Target, thiamine S protein: MNVKLSGNLARFVNYKKELVLATAGLNTVHDALLKLVETYPALKDIVFDKAGRVKNGYLISLNGRRVDPNTHVEKIAESDCIDVFTAIAGG

Starting binder, a nanobody (VHH): QVQLVESGGGLVQAGGTLKLSCAASGSIDRIGFMAWYRQAPGKQRELVASITDDGDTYYADSVKGRFTISKDNAENTLYLRMNSLKPEDTAVYYCKATITVDEDFGLYWGQGTQVTVSS

Here is the predicted structure of the unmutated complex.
Amino acid sequence: MNVKLSGNLARFVNYKKELVLATAGLNTVHDALLKLVETYPALKDIVFDKAGRVKNGYLISLNGRRVDPNTHVEKIAESDCIDVFTAIAGG
Amino acid sequence: QVQLVESGGGLVQAGGTLKLSCAASGSIDRIGFMAWYRQAPGKQRELVASITDDGDTYYADSVKGRFTISKDNAENTLYLRMNSLKPEDTAVYYCKATITVDEDFGLYWGQGTQVTVSS
């Protein structure tokens, strides 16, 4: 599957805006994001809080549909794409 | 070395009850999200029930009203009470958790416990 990061996050992945993840052993959007930050440890405290929740400052979409990863119910498939955007302040 | 160990599986008649347990062991700072998954032979693994660290629960439609998820934070143990069991509930049941060790959280799976429901 593919994960696309906003420009501010790209610096932590050598300015790669789109990353490929294997989906084996992953069930949900949250699993995929956790796998991503295991590969890129500098992102972990940027994206997740200490309780393992994705911080509220990010908008997460799955195949163009906004999702809440912290529900842990959104299933993923090998052909899916996750987008991670920084939410606009004040909104 | 964090481990999740499931127990409480077995053979039961249709309409019966089982209680599964998943104990987390090792040097654990915090357990966050926890869930039960199951996998029947030849099928994909599916979410059965989950509980967040805030206590919010989710149930798959196939088990809603029959299964109850709960946790004991003091014992680092997740439970699944399964009532009105059906042959369709036959599967290996797996525990899944996000666990923090030394301020670093990760995803953990148990080895599974077999549940067999006879007609």

The site on the target comprises the helical residues His30, Asp31, Leu34, Lys44, Asn70 and Thr71, together with loop residues Gly25, Asn27, Thr28, Phe48 through Arg53, His72 and Val73. Numbering runs sequentially along each chain, without an antibody scheme. All structures and binding effects here are computed, and none is measured. Each mutant is made from, and compared with, the best binder so far, called the reference.

Would Phe33Met in CDR1 and Thr98Leu in CDR3 tighten or loosen the grip on the target?

Prediction: Tighten it, by a wide margin. Met33 rests against the target's His72, as the phenylalanine did. Thr98 only grazes the target's His30, whereas the longer, nonpolar leucine settles against both His30 and Gly52. That added packing is a plausible source of the gain, though this mutant cannot separate the two substitutions. Both are kept, despite the binder's Arg30 now lying near the target's like-charged Arg53.

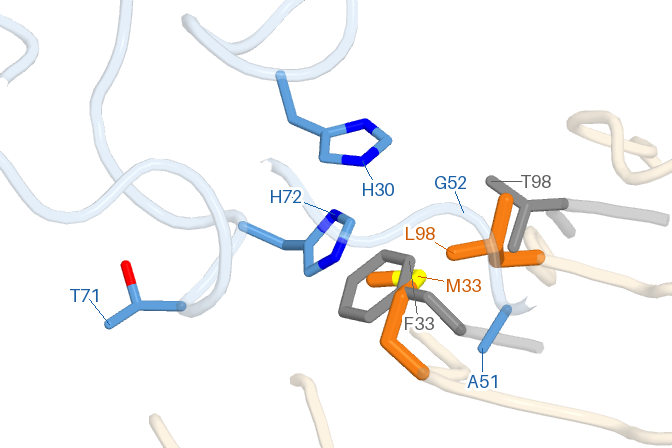
Thr98Leu and Phe33Met near the target's His30, Gly52 and His72, with old side chains in gray, new ones in orange and target residues in blue. The close-ups each come from a single predicted structure, whose polar contacts are dashed; the description keeps to bonds found in a majority of the models.

Indicate whether Asp53Tyr, in CDR2, raises, lowers or preserves binding to the target.

Prediction: Roughly preserves it. Asp53 forms a salt bridge with the target's Arg53, while the tyrosine finds no lasting partner. The binder's Arg30 also ceases to sit close to that arginine, so either the bridge is worth little or relief from repulsion offsets its loss. The reference stays.

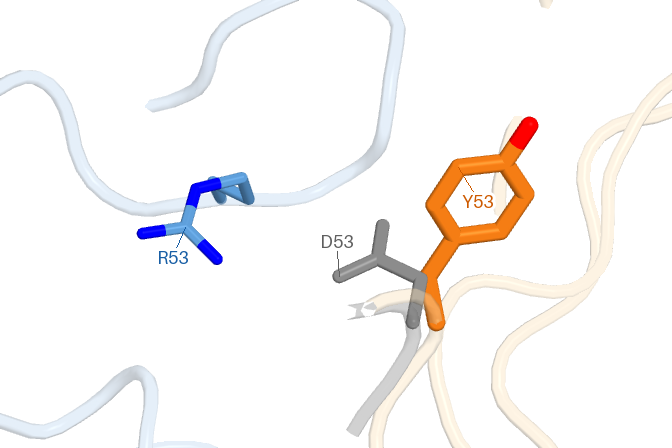
Asp53Tyr beside the target's Arg53.

How would Leu98Tyr change the binder's engagement with the target?

Prediction: It weakens engagement. The tyrosine hydrogen-bonds to the target's His30 and Asp31 and lies against His30, Leu34 and His72. However, leucine's contact with the target's Gly52 disappears, as does that between the binder's Leu107 and the target's Asp31. The bulky ring may disturb a fit that its new hydrogen bonds cannot make up for. Leu98 remains.

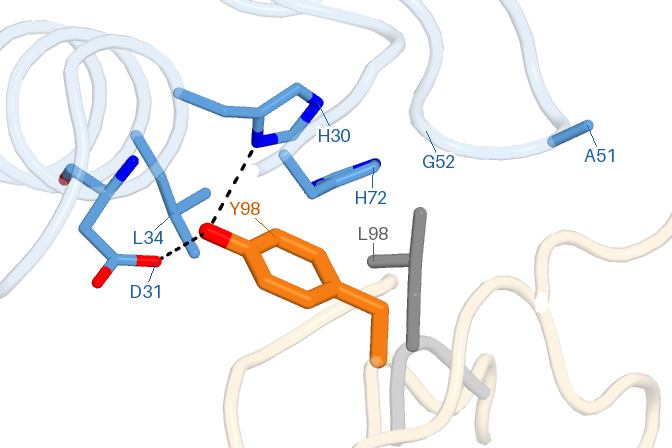
Leu98Tyr among the target's His30, Asp31, Leu34, Gly52 and His72.

Were the binder to carry Asp53Tyr and, in CDR3, Asp104Arg, how would it fare relative to the reference?

Prediction: Likely worse. Two salt bridges go, from Asp53 to the target's Arg53 and from Asp104 to the target's Lys44, and neither new side chain makes a stable contact. Since Asp53Tyr alone is about neutral, the cost probably comes from position 104, where a positive charge replaces the lysine's acidic partner. Neither substitution is kept.

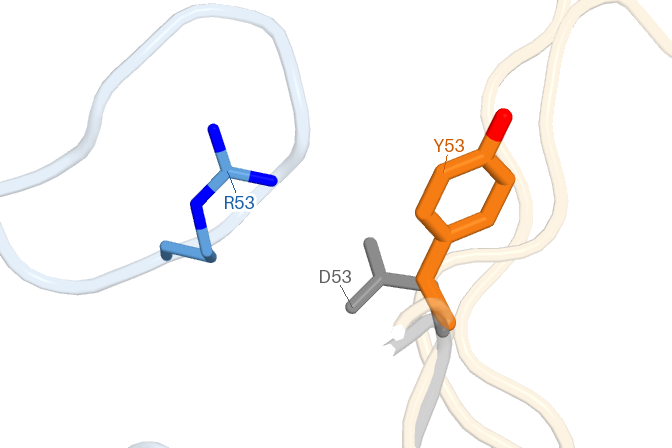
Asp53Tyr with the target's Arg53.

If Leu107Ile went into CDR3, would the complex be more or less stable?

Prediction: More stable. Leu107 sits against the target's Asp31 and Leu34, and isoleucine touches the same pair more lightly, so the contacts do not explain the gain. The side chain stays nonpolar and the same size, with its branch moved nearer the backbone. This mutant becomes the reference.

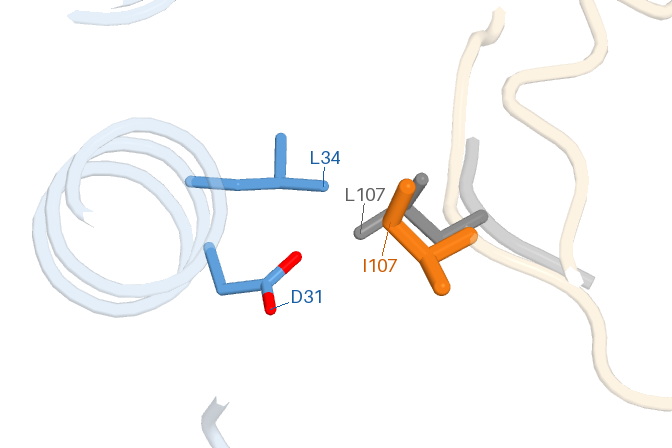
Leu107Ile next to the target's Asp31 and Leu34.

Is the combination of Tyr58Val, in CDR2, and Leu98Asn harmful or helpful?

Prediction: Very harmful, apparently. Val58 still meets the target's Val73, but Asn98 trades leucine's firm contact with the target's His30 and Gly52 for glancing ones with His30, Asp31, Leu34 and His72. The binder shifts, its Leu47 leaving the target's Val73 and its Tyr37 gaining a hydrogen bond to the target's Asn27. A polar amide probably fills leucine's place poorly, although the smaller residue at 58 may share the blame. The reference is unchanged.

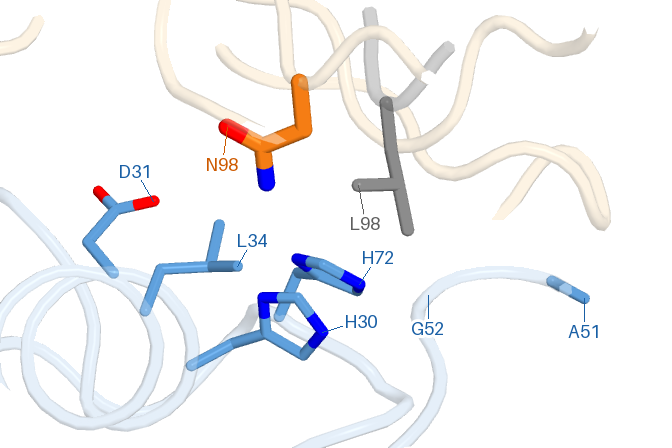
Leu98Asn with the target's His30, Asp31, Leu34, Gly52 and His72.

Would the CDR3 substitutions Glu103Val, Asp104Ser and Phe105Tyr tighten or loosen the grip?

Prediction: Loosen it. Tyr105 keeps phenylalanine's contacts with the target's Leu34, Lys44, Phe48 and Gly52. Val103 loses a faint contact with the target's Lys50, and Ser104 gives up the salt bridge to Lys44. Removing two acids beside two lysines is a reasonable explanation, though burying a hydroxyl at 105 could also cost something. None is carried forward.

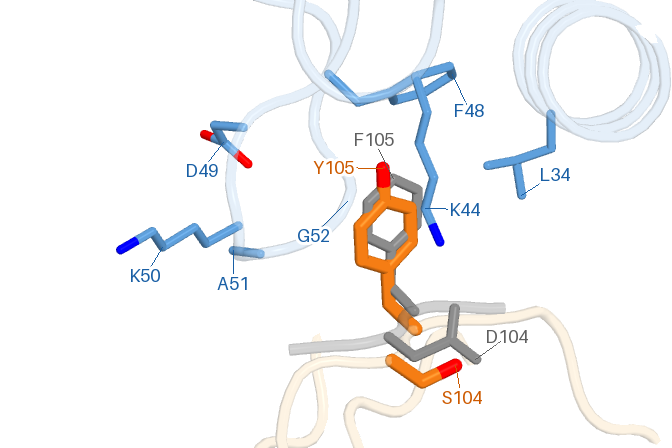
Phe105Tyr and Asp104Ser near the target's Leu34, Lys44, Phe48 and Gly52.

Indicate whether Asp53Asn with Ile107Ser raises, lowers or preserves binding.

Prediction: Lowers it sharply. The mutant cannot be placed reliably on the target, so its contacts are unknown. Asparagine removes the charge that pairs with the target's Arg53, and serine puts a small polar group where isoleucine brushes the target's Asp31 and Leu34. Because position 53 tolerates tyrosine, suspicion falls more on Ser107, without proof. The reference stands.

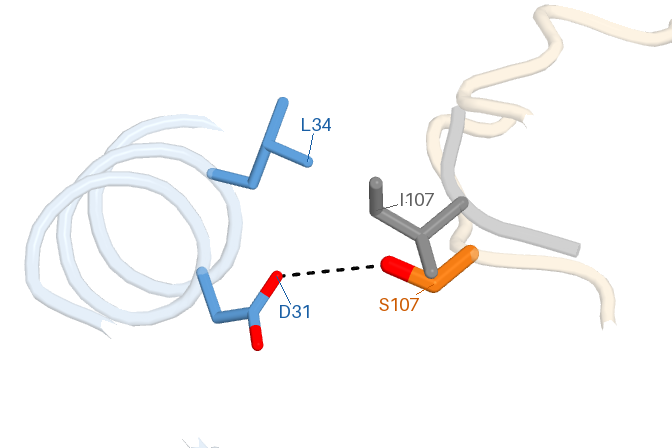
Ile107Ser beside the target's Asp31 and Leu34.

How would Gly32Pro in CDR1, with Ser50Leu and Thr52Leu in CDR2, change engagement with the target?

Prediction: It strengthens engagement. Pro32 lightly touches the target's Ala51, where glycine has no regular contact. Ser50 only skims the target's Thr71 and Val73, but Leu50 presses against Val73, and Leu52 extends threonine's light touch on the target's Asn70 to Thr71 and His72. Elsewhere, the binder's Glu103 gains a salt bridge to the target's Lys50, while its Asp53 loses the one to Arg53 and its Arg30 leaves Ala51. More nonpolar contact and a stiffer CDR1 may both help, but the credit cannot be divided. All three enter the reference.

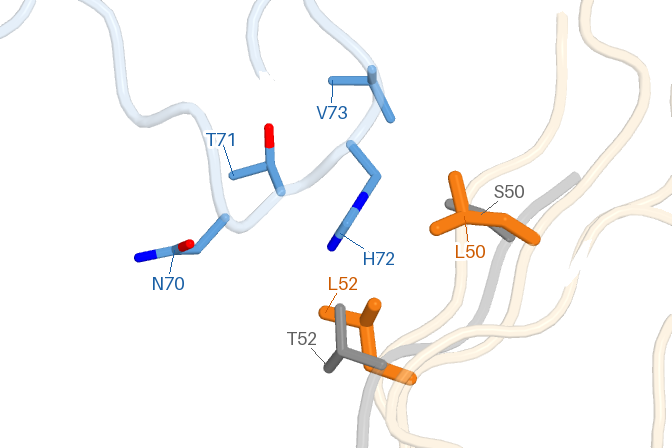
Ser50Leu and Thr52Leu along the target's Asn70, Thr71, His72 and Val73.

Were the binder to carry Asp104Tyr and Phe105Leu, how would it fare against the target?

Prediction: Likely far worse than the reference. Tyr104 exchanges the salt bridge with the target's Lys44 for a hydrogen bond to its Glu38. Leu105 still reaches the target's Leu34 and Gly52, but misses Lys44 and Phe48, which the aromatic ring covers. Other contacts rearrange, with the binder's Leu98 moving from the target's His30 to Leu34 and its Leu50 leaving Val73. Losing both the charge pair and the broad ring probably unsettles the interface. Both substitutions are dropped.

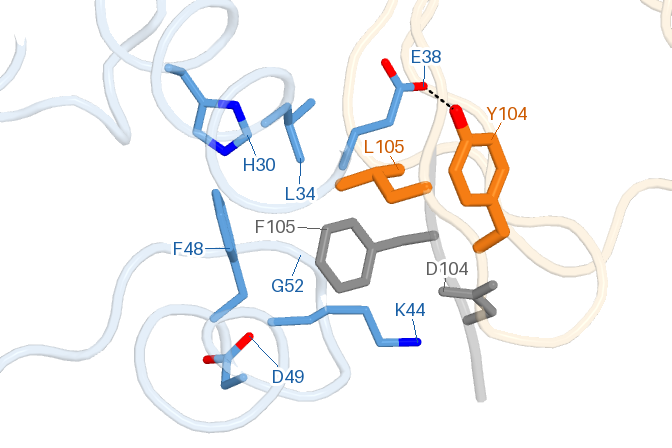
Phe105Leu and Asp104Tyr with the target's Leu34, Glu38, Lys44, Phe48 and Gly52.

If Glu103Asp and Ile107Asp went into the binder, would the complex be more or less stable?

Prediction: Much less stable. Asp103 preserves the salt bridge to the target's Lys50. Asp107 lies against the target's Leu34, as isoleucine does in the reference, but brings a negative charge close to the target's Asp31. Repulsion, plus the cost of holding a carboxylate against a nonpolar side chain, makes position 107 the likelier cause. The reference is retained.

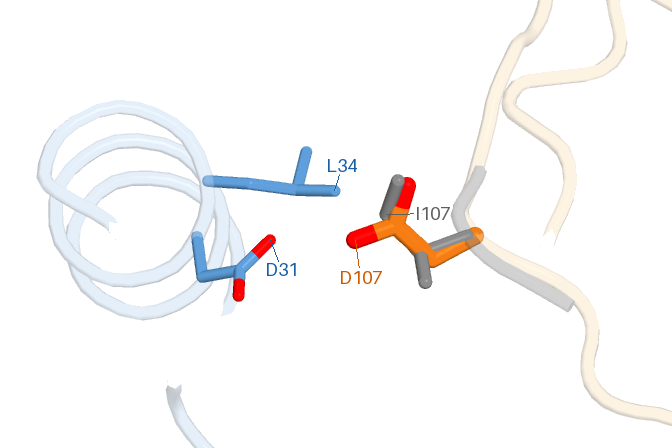
Ile107Asp near the target's Asp31 and Leu34.

Are Arg30Gln, Phe105Asp and Ile107Asp together harmful or helpful?

Prediction: Severely harmful, apparently. No dependable bound arrangement emerges. In the reference, the binder's Arg30 is near the target's Arg53, so glutamine might ease a repulsion. The two aspartates, though, replace nonpolar residues that both touch the target's Leu34, including the ring that also covers Lys44, Phe48 and Gly52. Charging this patch probably outweighs any relief, and none of the three is kept.

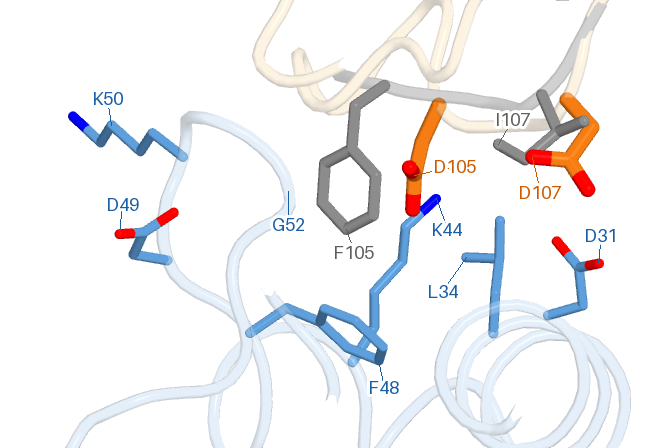
Phe105Asp and Ile107Asp, overlaid on the reference's pose, near the target's Asp31, Leu34, Lys44 and Phe48.

Would Pro32Gln and Tyr58Phe tighten or loosen the grip on the target?

Prediction: Neither, likely. Gln32 fits more closely against the target's Ala51 than proline does and hydrogen-bonds to its backbone. Phe58 keeps the contact with the target's Val73, suggesting that the tyrosine hydroxyl is dispensable. Meanwhile, the binder's Arg45 loses a hydrogen bond to the target's Asn27, and its Glu103 loses the bridge to Lys50. Gains and losses may cancel, and the reference stays.

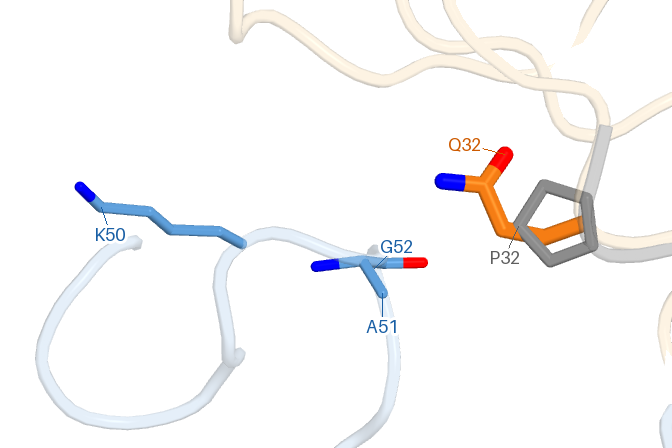
Pro32Gln by the target's Lys50, Ala51 and Gly52.

Indicate whether Leu52Ile, Leu98Asp and Phe105Tyr together raise, lower or preserve binding.

Prediction: They lower it greatly. The mutant has no trustworthy modelled position on the target. Leu52Ile is a modest change at a light contact with the target's Asn70 to His72, and Tyr105 keeps the ring's contacts in an earlier mutant. Asp98, a short, charged residue replacing the leucine against the target's His30 and Gly52, is the leading suspect, though it is not tested alone. All three are set aside.

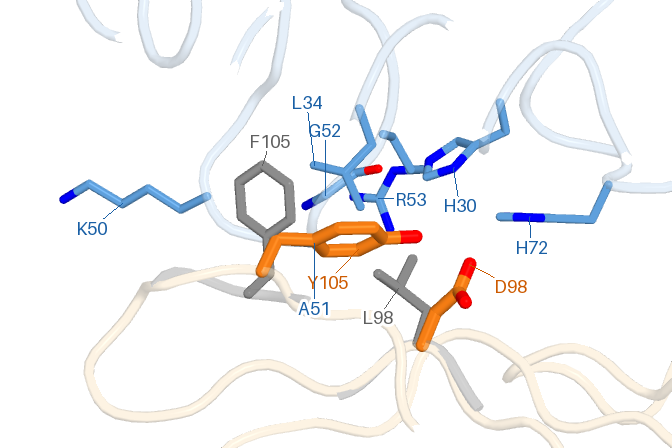
Phe105Tyr and Leu98Asp, superimposed on the reference's pose, with the target's His30, Leu34, Gly52 and His72.

How would Leu98Thr change the binder's engagement with the target?

Prediction: It weakens engagement markedly. Restoring the starting threonine removes the packing against the target's His30 and Gly52, leaving only a slight touch on His72. The binder's Arg45 also loses its hydrogen bond to the target's Asn27. This lone reversal supports the inference that Leu98 supplies much of the first mutant's gain, and leucine is kept.

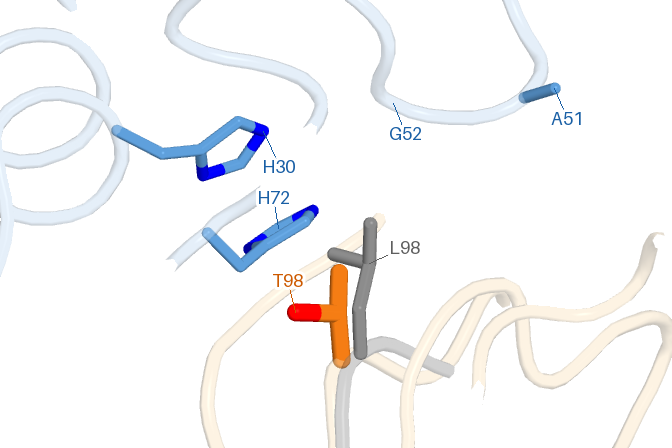
Leu98Thr near the target's His30, Gly52 and His72.

Were the binder to carry Leu98Ser, how would it fare relative to the reference?

Prediction: Likely far worse. Serine likewise loses the target's His30 and Gly52 and just reaches His72. The salt bridge from the binder's Asp53 to the target's Arg53 returns but does not compensate. A small polar side chain seems to leave this space underfilled, and the reference holds.

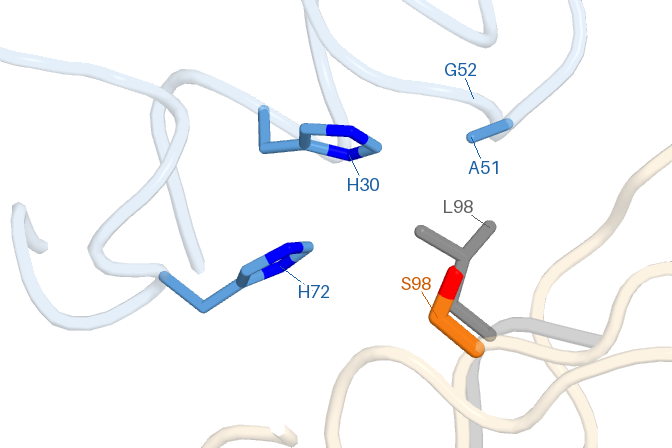
Leu98Ser near the target's His30, Gly52 and His72.

The best design overall carries Gly32Pro, Phe33Met, Ser50Leu, Thr52Leu, Thr98Leu and Leu107Ile. It has a confidently modelled interface and is predicted to bind far better than the starting nanobody.

Its sequence: QVQLVESGGGLVQAGGTLKLSCAASGSIDRIPMMAWYRQAPGKQRELVALILDDGDTYYADSVKGRFTISKDNAENTLYLRMNSLKPEDTAVYYCKALITVDEDFGIYWGQGTQVTVSS

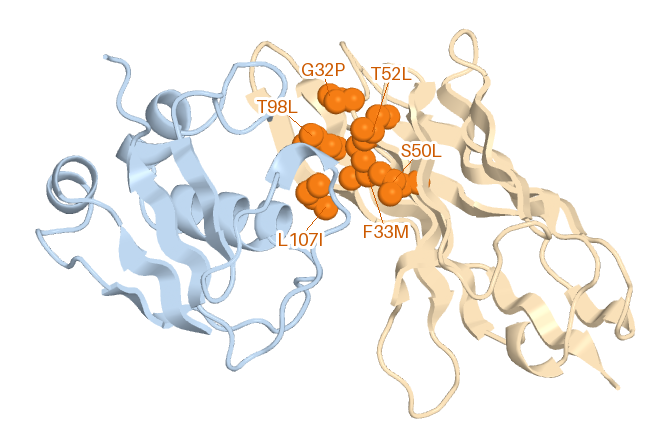
The whole final complex, with the target in pale blue, the binder in pale orange and side chains that differ from the start as orange spheres.

Against this target, the predictions favor a nonpolar CDR3 core edged with complementary charges. The clearest preference is for leucine at binder position 98, against the target's His30 and Gly52. Ile107 suits the target's Leu34, and an aromatic ring at 105 spans its Leu34, Lys44, Phe48 and Gly52, although 105 is never varied alone. An acid at 104 for the target's Lys44 appears useful. The binder's Glu103 and Lys96 also pair with the target's Lys50 and Asp31, with less evidence of their worth.

Outside CDR3, the favored design sets Met33 against the target's His72 and gathers Leu47, Leu50 and Tyr58 around its Val73, while binder positions 32 and 53 appear more forgiving. The predictions argue against small polar residues or a bulky tyrosine at 98. Judging from combined substitutions, they also disfavor acids at 98, 105 or 107, serine at 107, and giving up the negative charge at 104.